# Side-chain replacements in a minibinder against a barstar domain protein

The target was a barstar (barnase inhibitor) domain-containing protein from Eubacteriales.

Target sequence: MKLLLLDMNEMESEEAVHNYLMEKLAFPDYYGKNLDALSDMLTDGAAGNVCVELVRCTALDAPVKKFEAKLETVLEDAAQTVEERDGKFYAVFAGFEPLEPSSMWG

Starting binder sequence: SAEELFQIVGAILRSRYPGVPEIEIEDDRKEYDKNGRLLYLVKVKFKVGDEVKDEELNIANYLPNQ

In silico complex, binder last:
């Protein structure tokens, strides 16, 4: 199982996110680079056995912030759809705060 | 759950090795030591520069609850 980091603080644009995902998840050349295309790819199993960890952008006024919210929804919906089909795609979401032993998840 | 495992592993390794984009989770298992303490061991493989890291993480202390 692969855990793929998608750090929104490192993304300059929506296109950068799509290019990153296309490269790391090996989407085909005909990938449309939009959220509908991403949803189709994930629910058709193109990503394989992977968990995408989206680390949220800390700058609330960053250009990608509105896109980030839409991307989170697409990832959550795709993971639920794939799970209902007994597939293996997961999405988890994180801020920048590090985990502490015995005091996290609260 | 599998999501909890991934979130914990991601958070640990992101803190220790910033900028590693891909981590292979090879195995996970629960064991108990001779004192009855839970060990939740996760084998991970990833690259930092040219070096391949092959590590085993105990995530038992990061699990949300009893």

All structures and binding outcomes here were predicted by computation, and none was measured.

## V20L, P21S and P64V

Judged against the starting binder, these loop replacements greatly diminished predicted binding. Binder V20 had grazed target L5, P21 had made a backbone hydrogen bond with that residue, and P64 had rested on target W105. No reliable complex was predicted, leaving the cause unclear.

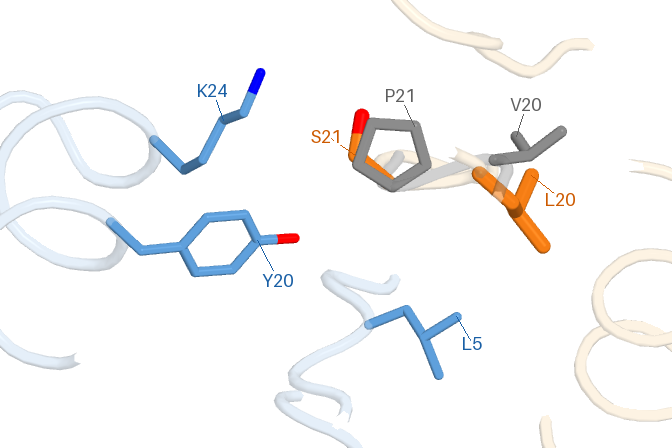
P21S and V20L near target L5, Y20 and K24, with old side chains gray, new ones orange and target residues blue. These views use one predicted model apiece and draw its polar contacts as dashes; the text follows the consensus of the predictions, so the two can differ.

## D28P and K34E

The bottom line on D28P and K34E was essentially unaffected predicted binding. Neither loop position touched the target steadily before or after, which probably explained the tolerance. The starting binder remained the parent sequence.

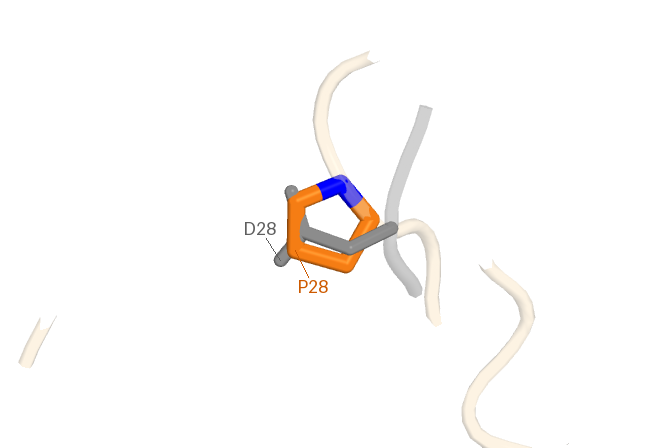
D28P, with no target residue close enough to draw.

## Q7M and R14T

As far as predicted binding went, Q7M and R14T in the first helix were highly detrimental. Q7 had lain against target V92 and hydrogen-bonded to the backbone of F93, while R14 had formed a salt bridge with target E53 and touched V55. No dependable pose emerged, perhaps because methionine and threonine could not reproduce those polar interactions.

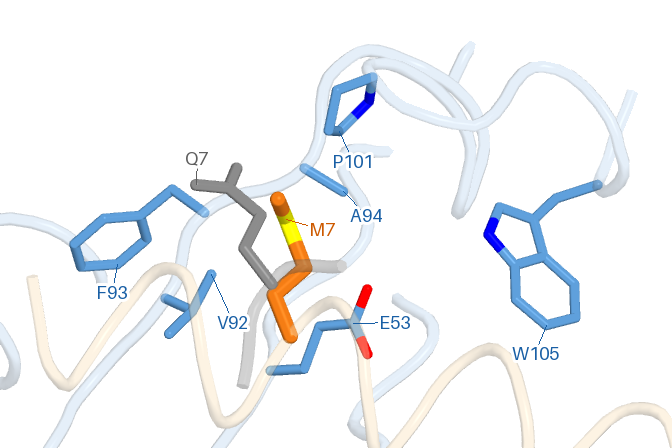
Q7M near target E53, V92, F93 and A94.

## I8V and P21V

Compared with the parent sequence, I8V and P21V improved predicted binding, and both were carried forward. Helix position 8 still touched target L99, and loop position 21 kept its backbone hydrogen bond with target L5. Binder I23 gained contact with that leucine, while P64 left target W105. Removing proline's rigid ring may have helped the neighboring strand settle, though neither replacement was tested alone.

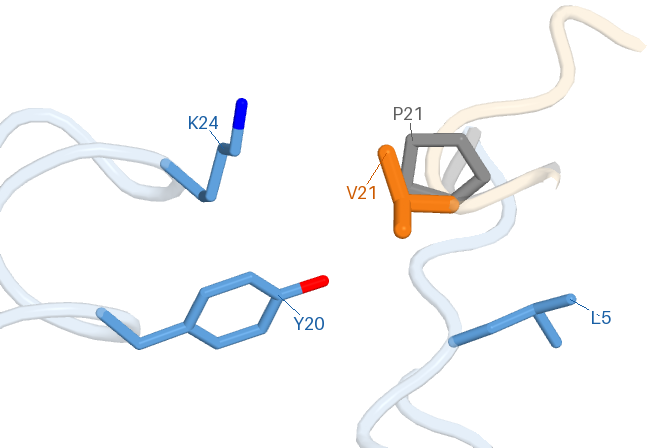
P21V near target L5, Y20 and K24.

## V21E, E22H and E24D

The verdict on V21E, E22H and E24D was far poorer predicted binding. In and just before the first strand, V21 and E24 had hydrogen-bonded to the target backbone at L5 and M1, and E22 had formed salt bridges with target K2 and K24. Disturbing this stretch may have undone the strand pairing, but there was no trustworthy pose to check.

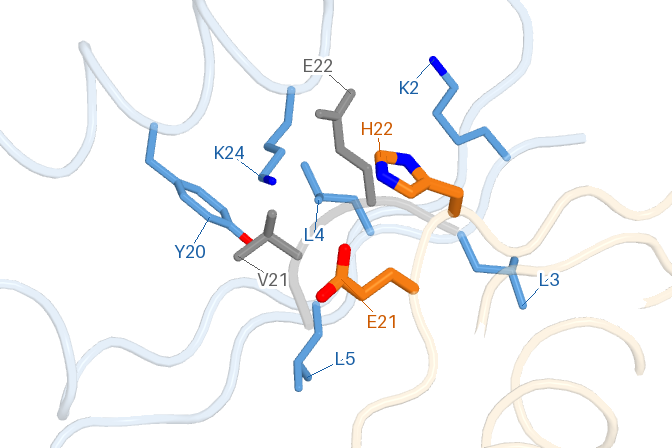
E22H and V21E near target K2, L3, L5 and K24.

## L5M, Q7Y, E24D and D28P

For predicted binding, these replacements were beneficial, and the design became the parent sequence. In the helix, Y7 laid its ring against target F93 and A94, giving up glutamine's hydrogen bond and V92 contact. The shorter strand residue D24 lost its hydrogen bond to target M1, and positions 5 and 28 made no steady contact. Binder F6 and I25 both gained contact with target L3, so better nonpolar packing plausibly outweighed the lost bonds.

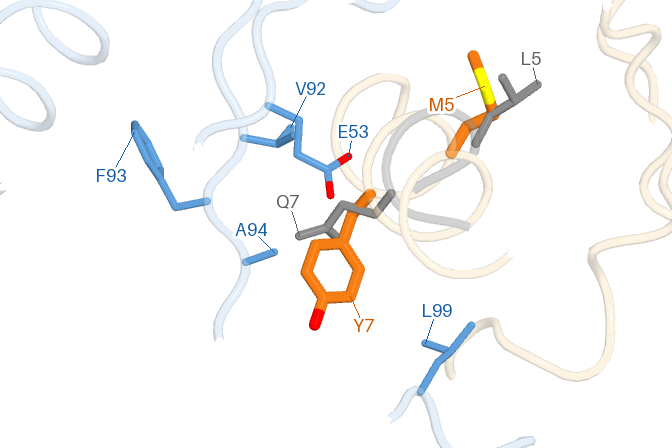
Q7Y and L5M, with target V92, F93 and A94.

## I12L, I25G, R37L and Y62K

Against the parent sequence, this set sharply diminished predicted binding. Strand residue G25 kept its backbone bond to target M1 but had no side chain to cover L3. In the loop, K62 lost the tyrosine's packing on target L99, E100 and P101. Those losses seemed likelier causes than helix position 12, which had only brushed target L99, or strand position 37, which lacked steady contact.

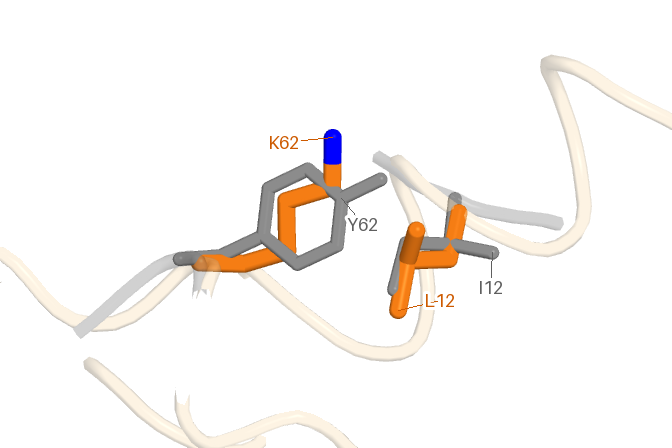
Y62K and I12L, with the old binder laid onto the new pose and no target residue close enough to draw.

## E4M, I23V and K30R

The result of E4M, I23V and K30R was improved predicted binding, and all were kept. Helix position 4 and strand position 30 had no steady target contact in either design. V23 preserved the backbone bond to target L3 but lost isoleucine's packing on L3 and L5, while binder P28 gained contact with target M1. These contacts did not readily explain the improvement.

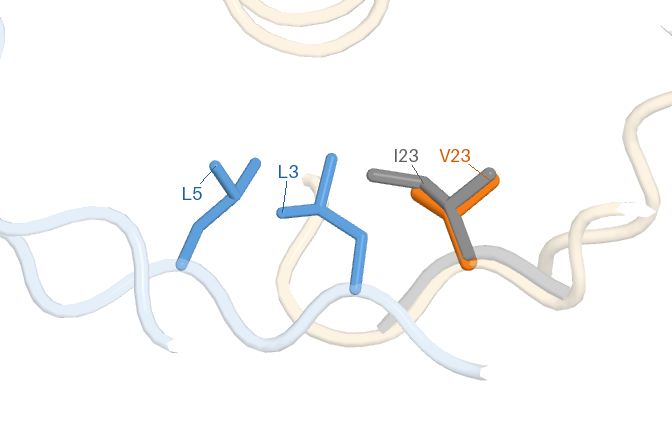
I23V near target L3 and L5.

## A2Y, Y7L, R14Y and I25W

In terms of predicted binding, these replacements were strongly detrimental. Along the helix, Y2 lost alanine's contact with target Y90, although L7 touched target E53, V92 and A94. Y14 hydrogen-bonded to target D7 but gave up the E53 salt bridge and V55 contact. Strand residue W25 held target M1 but lost L3. The new contacts apparently could not compensate.

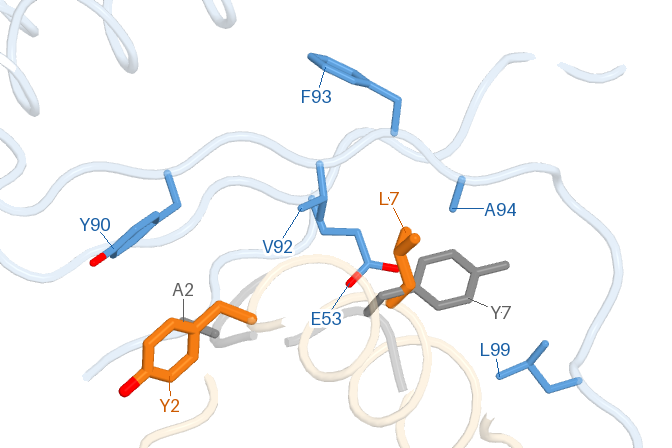
Y7L and A2Y near target E53, Y90, V92 and A94.

## A11G, V21L and Q66R

Relative to the parent sequence, this design left predicted binding about the same and was not kept. Helix residue G11 barely reached target L99, but binder Y7 picked up that contact, possibly compensating. L21 lost contact with target Y20 while retaining its backbone bond, and terminal position 66 still had no steady partner.

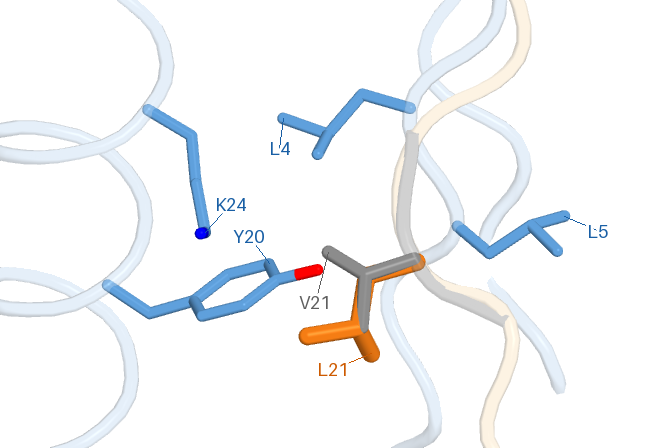
V21L near target L5, Y20 and K24.

## E22W and N61K

The upshot of E22W and N61K was little change in predicted binding, so the parent sequence stayed. Strand residue W22 traded both salt bridges for broad packing on target K2, L3, L4, K24, L25 and V50, perhaps an even exchange. Loop residue K61 kept the backbone-to-backbone bond with target S102 but lost a second hydrogen bond there.

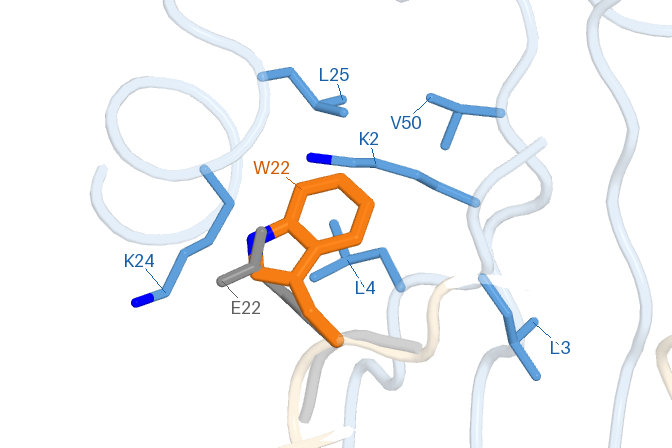
E22W near target K2, L4, K24, L25 and V50.

## A11S and V21S

Where predicted binding was concerned, A11S and V21S were neutral, and neither was kept. Helix residue S11 stayed against target L99 and added a hydrogen bond to its backbone. S21 lost contact with target Y20 but still bonded to L5, suggesting that this loop position contributed mainly through its backbone.

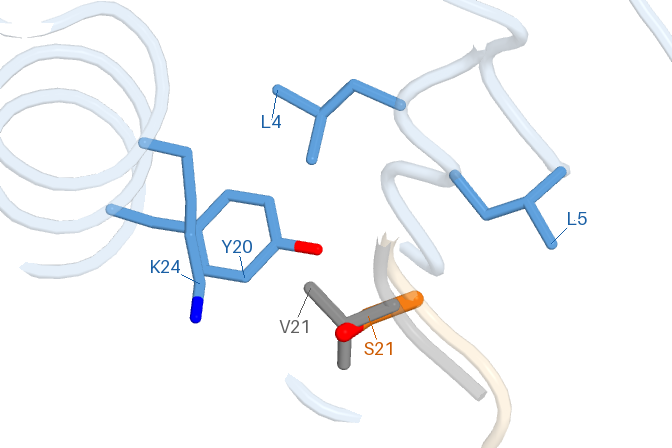
V21S near target L5, Y20 and K24.

## F6Y, A11S, V23E and Q66R

Set against the parent sequence, these replacements greatly weakened predicted binding. Helix residue Y6 kept target M1, C51 and Y90 but lost L3. Strand residue E23 retained its backbone bond to target L3 while bringing a charge beside that leucine. A11S and Q66R had appeared in neutral designs, so added polarity at positions 6 and 23 was the likelier cause.

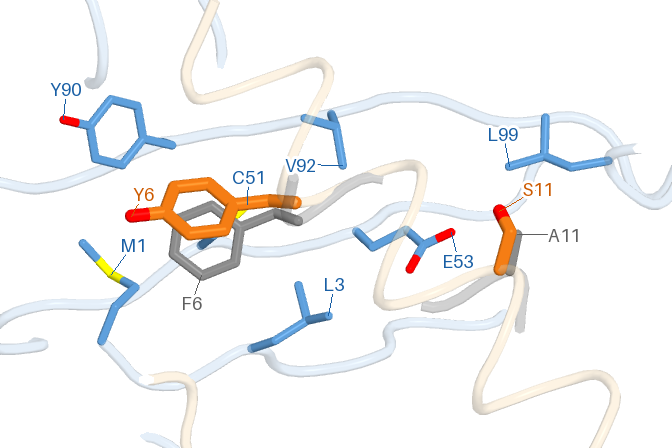
F6Y and A11S near target M1, L3, C51, Y90 and L99.

## R14E and E22L

The bottom line on R14E and E22L was much poorer predicted binding, with no credible pose. Both removed salt bridges, from the helix to target E53 and from the strand to target K2 and K24. Glutamate at 14 would probably also repel E53, while leucine at 22 may have lacked tryptophan's compensating surface.

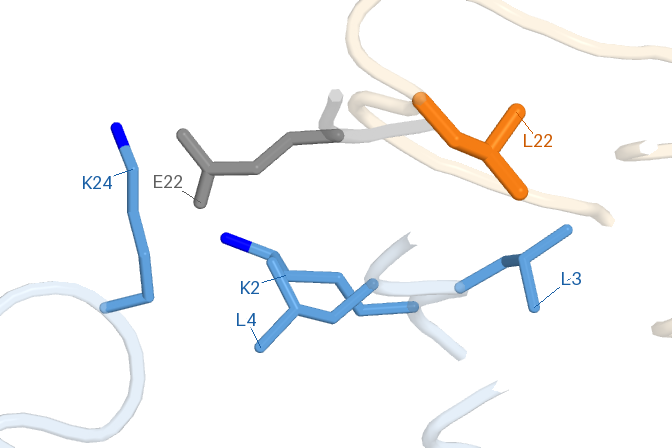
E22L laid onto the earlier design's pose, near target K2, L3, L4 and K24.

## E3L, F6I, Y7E and V21S

For predicted binding, this combination was severely detrimental. In the helix, L3 preserved contact with target Y90 and V92, but I6 no longer reached Y90, and E7 only skimmed target A94, F93 and the like-charged E53. Loop residue S21 kept its contacts, while binder A2 lost target Y90, and I25 and P28 lost target M1. Removing both aromatic rings may have loosened the interface.

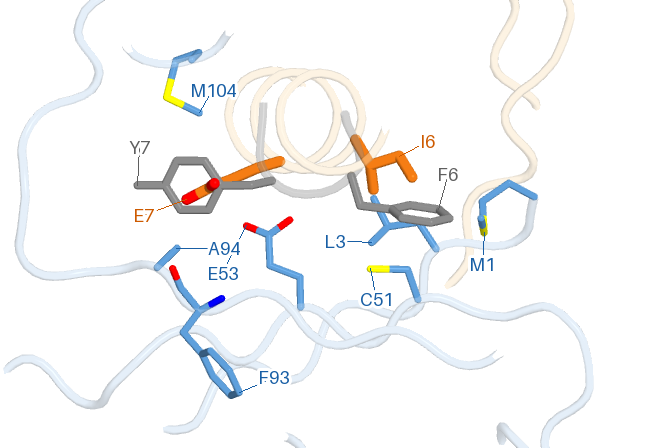
F6I and Y7E near target M1, L3, C51, E53 and A94.

## R14L, P28F and N61S

Compared with the parent sequence, these replacements diminished predicted binding. Helix residue L14 still touched target L5 but lost V55 and the E53 salt bridge. In the loops, F28 lost contact with target M1, and S61 no longer hydrogen-bonded to target S102. Any of these losses could have contributed.

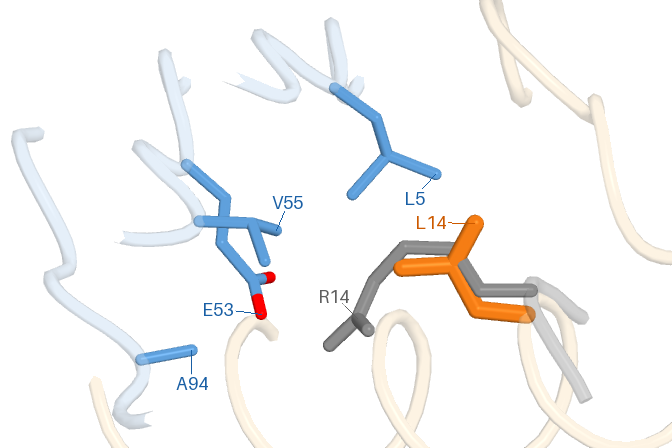
R14L near target L5, E53, V55 and A94.

## F6N, E22L, L63Q and Q66P

The verdict on this set was far poorer predicted binding, without a reliable pose. Small, polar asparagine was probably ill suited to the helix site that F6 had filled among target M1, L3, C51 and Y90. E22L also removed the strand's salt bridges, whereas loop positions 63 and 66 had contributed little or no contact.

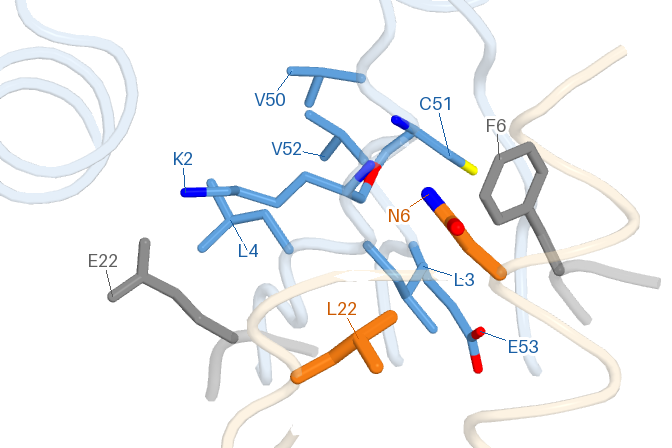
F6N and E22L laid onto the earlier design's pose, near target K2, L3, C51 and E53.

## What the target wanted from a binder

The best design carried E4M, L5M, Q7Y, I8V, P21V, I23V, E24D, D28P and K30R. It had a confidently modelled interface and far better predicted binding than the start.

Final binder sequence: SAEMMFYVVGAILRSRYPGVVEVDIEDPRREYDKNGRLLYLVKVKFKVGDEVKDEELNIANYLPNQ

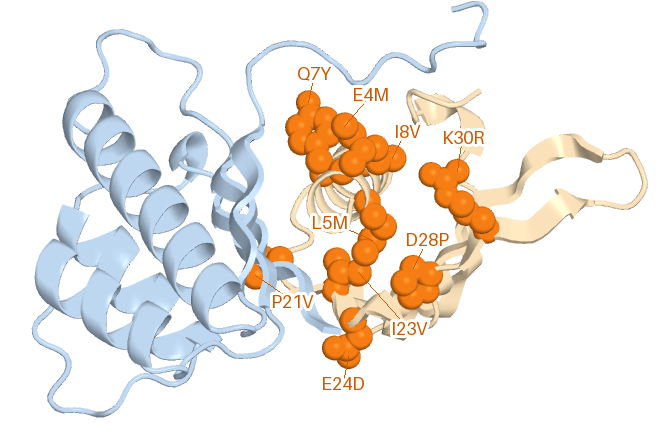
The final complex, with the target pale blue, the binder pale orange and side chains that differ from the start as orange spheres.

Because replacements always came in groups, individual preferences remained inferences. On the binder's helix, the predictions favored phenylalanine at 6 against target M1, L3, C51 and Y90, tyrosine at 7 over target A94, and arginine at 14 paired with target E53. Every design that replaced F6 or R14 fared worse. Small residues suited position 11 beside target L99.

Elsewhere, the predictions favored backbone pairing of binder positions 21, 23 and 25 with target L5, L3 and M1, with branched nonpolar side chains at 23 and 25. Position 21 tolerated valine, leucine or serine, and position 22 accepted either glutamate's salt bridges or tryptophan's packing. Binder Y62 covered target L99 to P101, with position 61 bonding to S102.

The predictions argued against acidic residues facing target E53, polar groups in the nonpolar patch around target L3, and removing the packing supplied by binder I25 and Y62.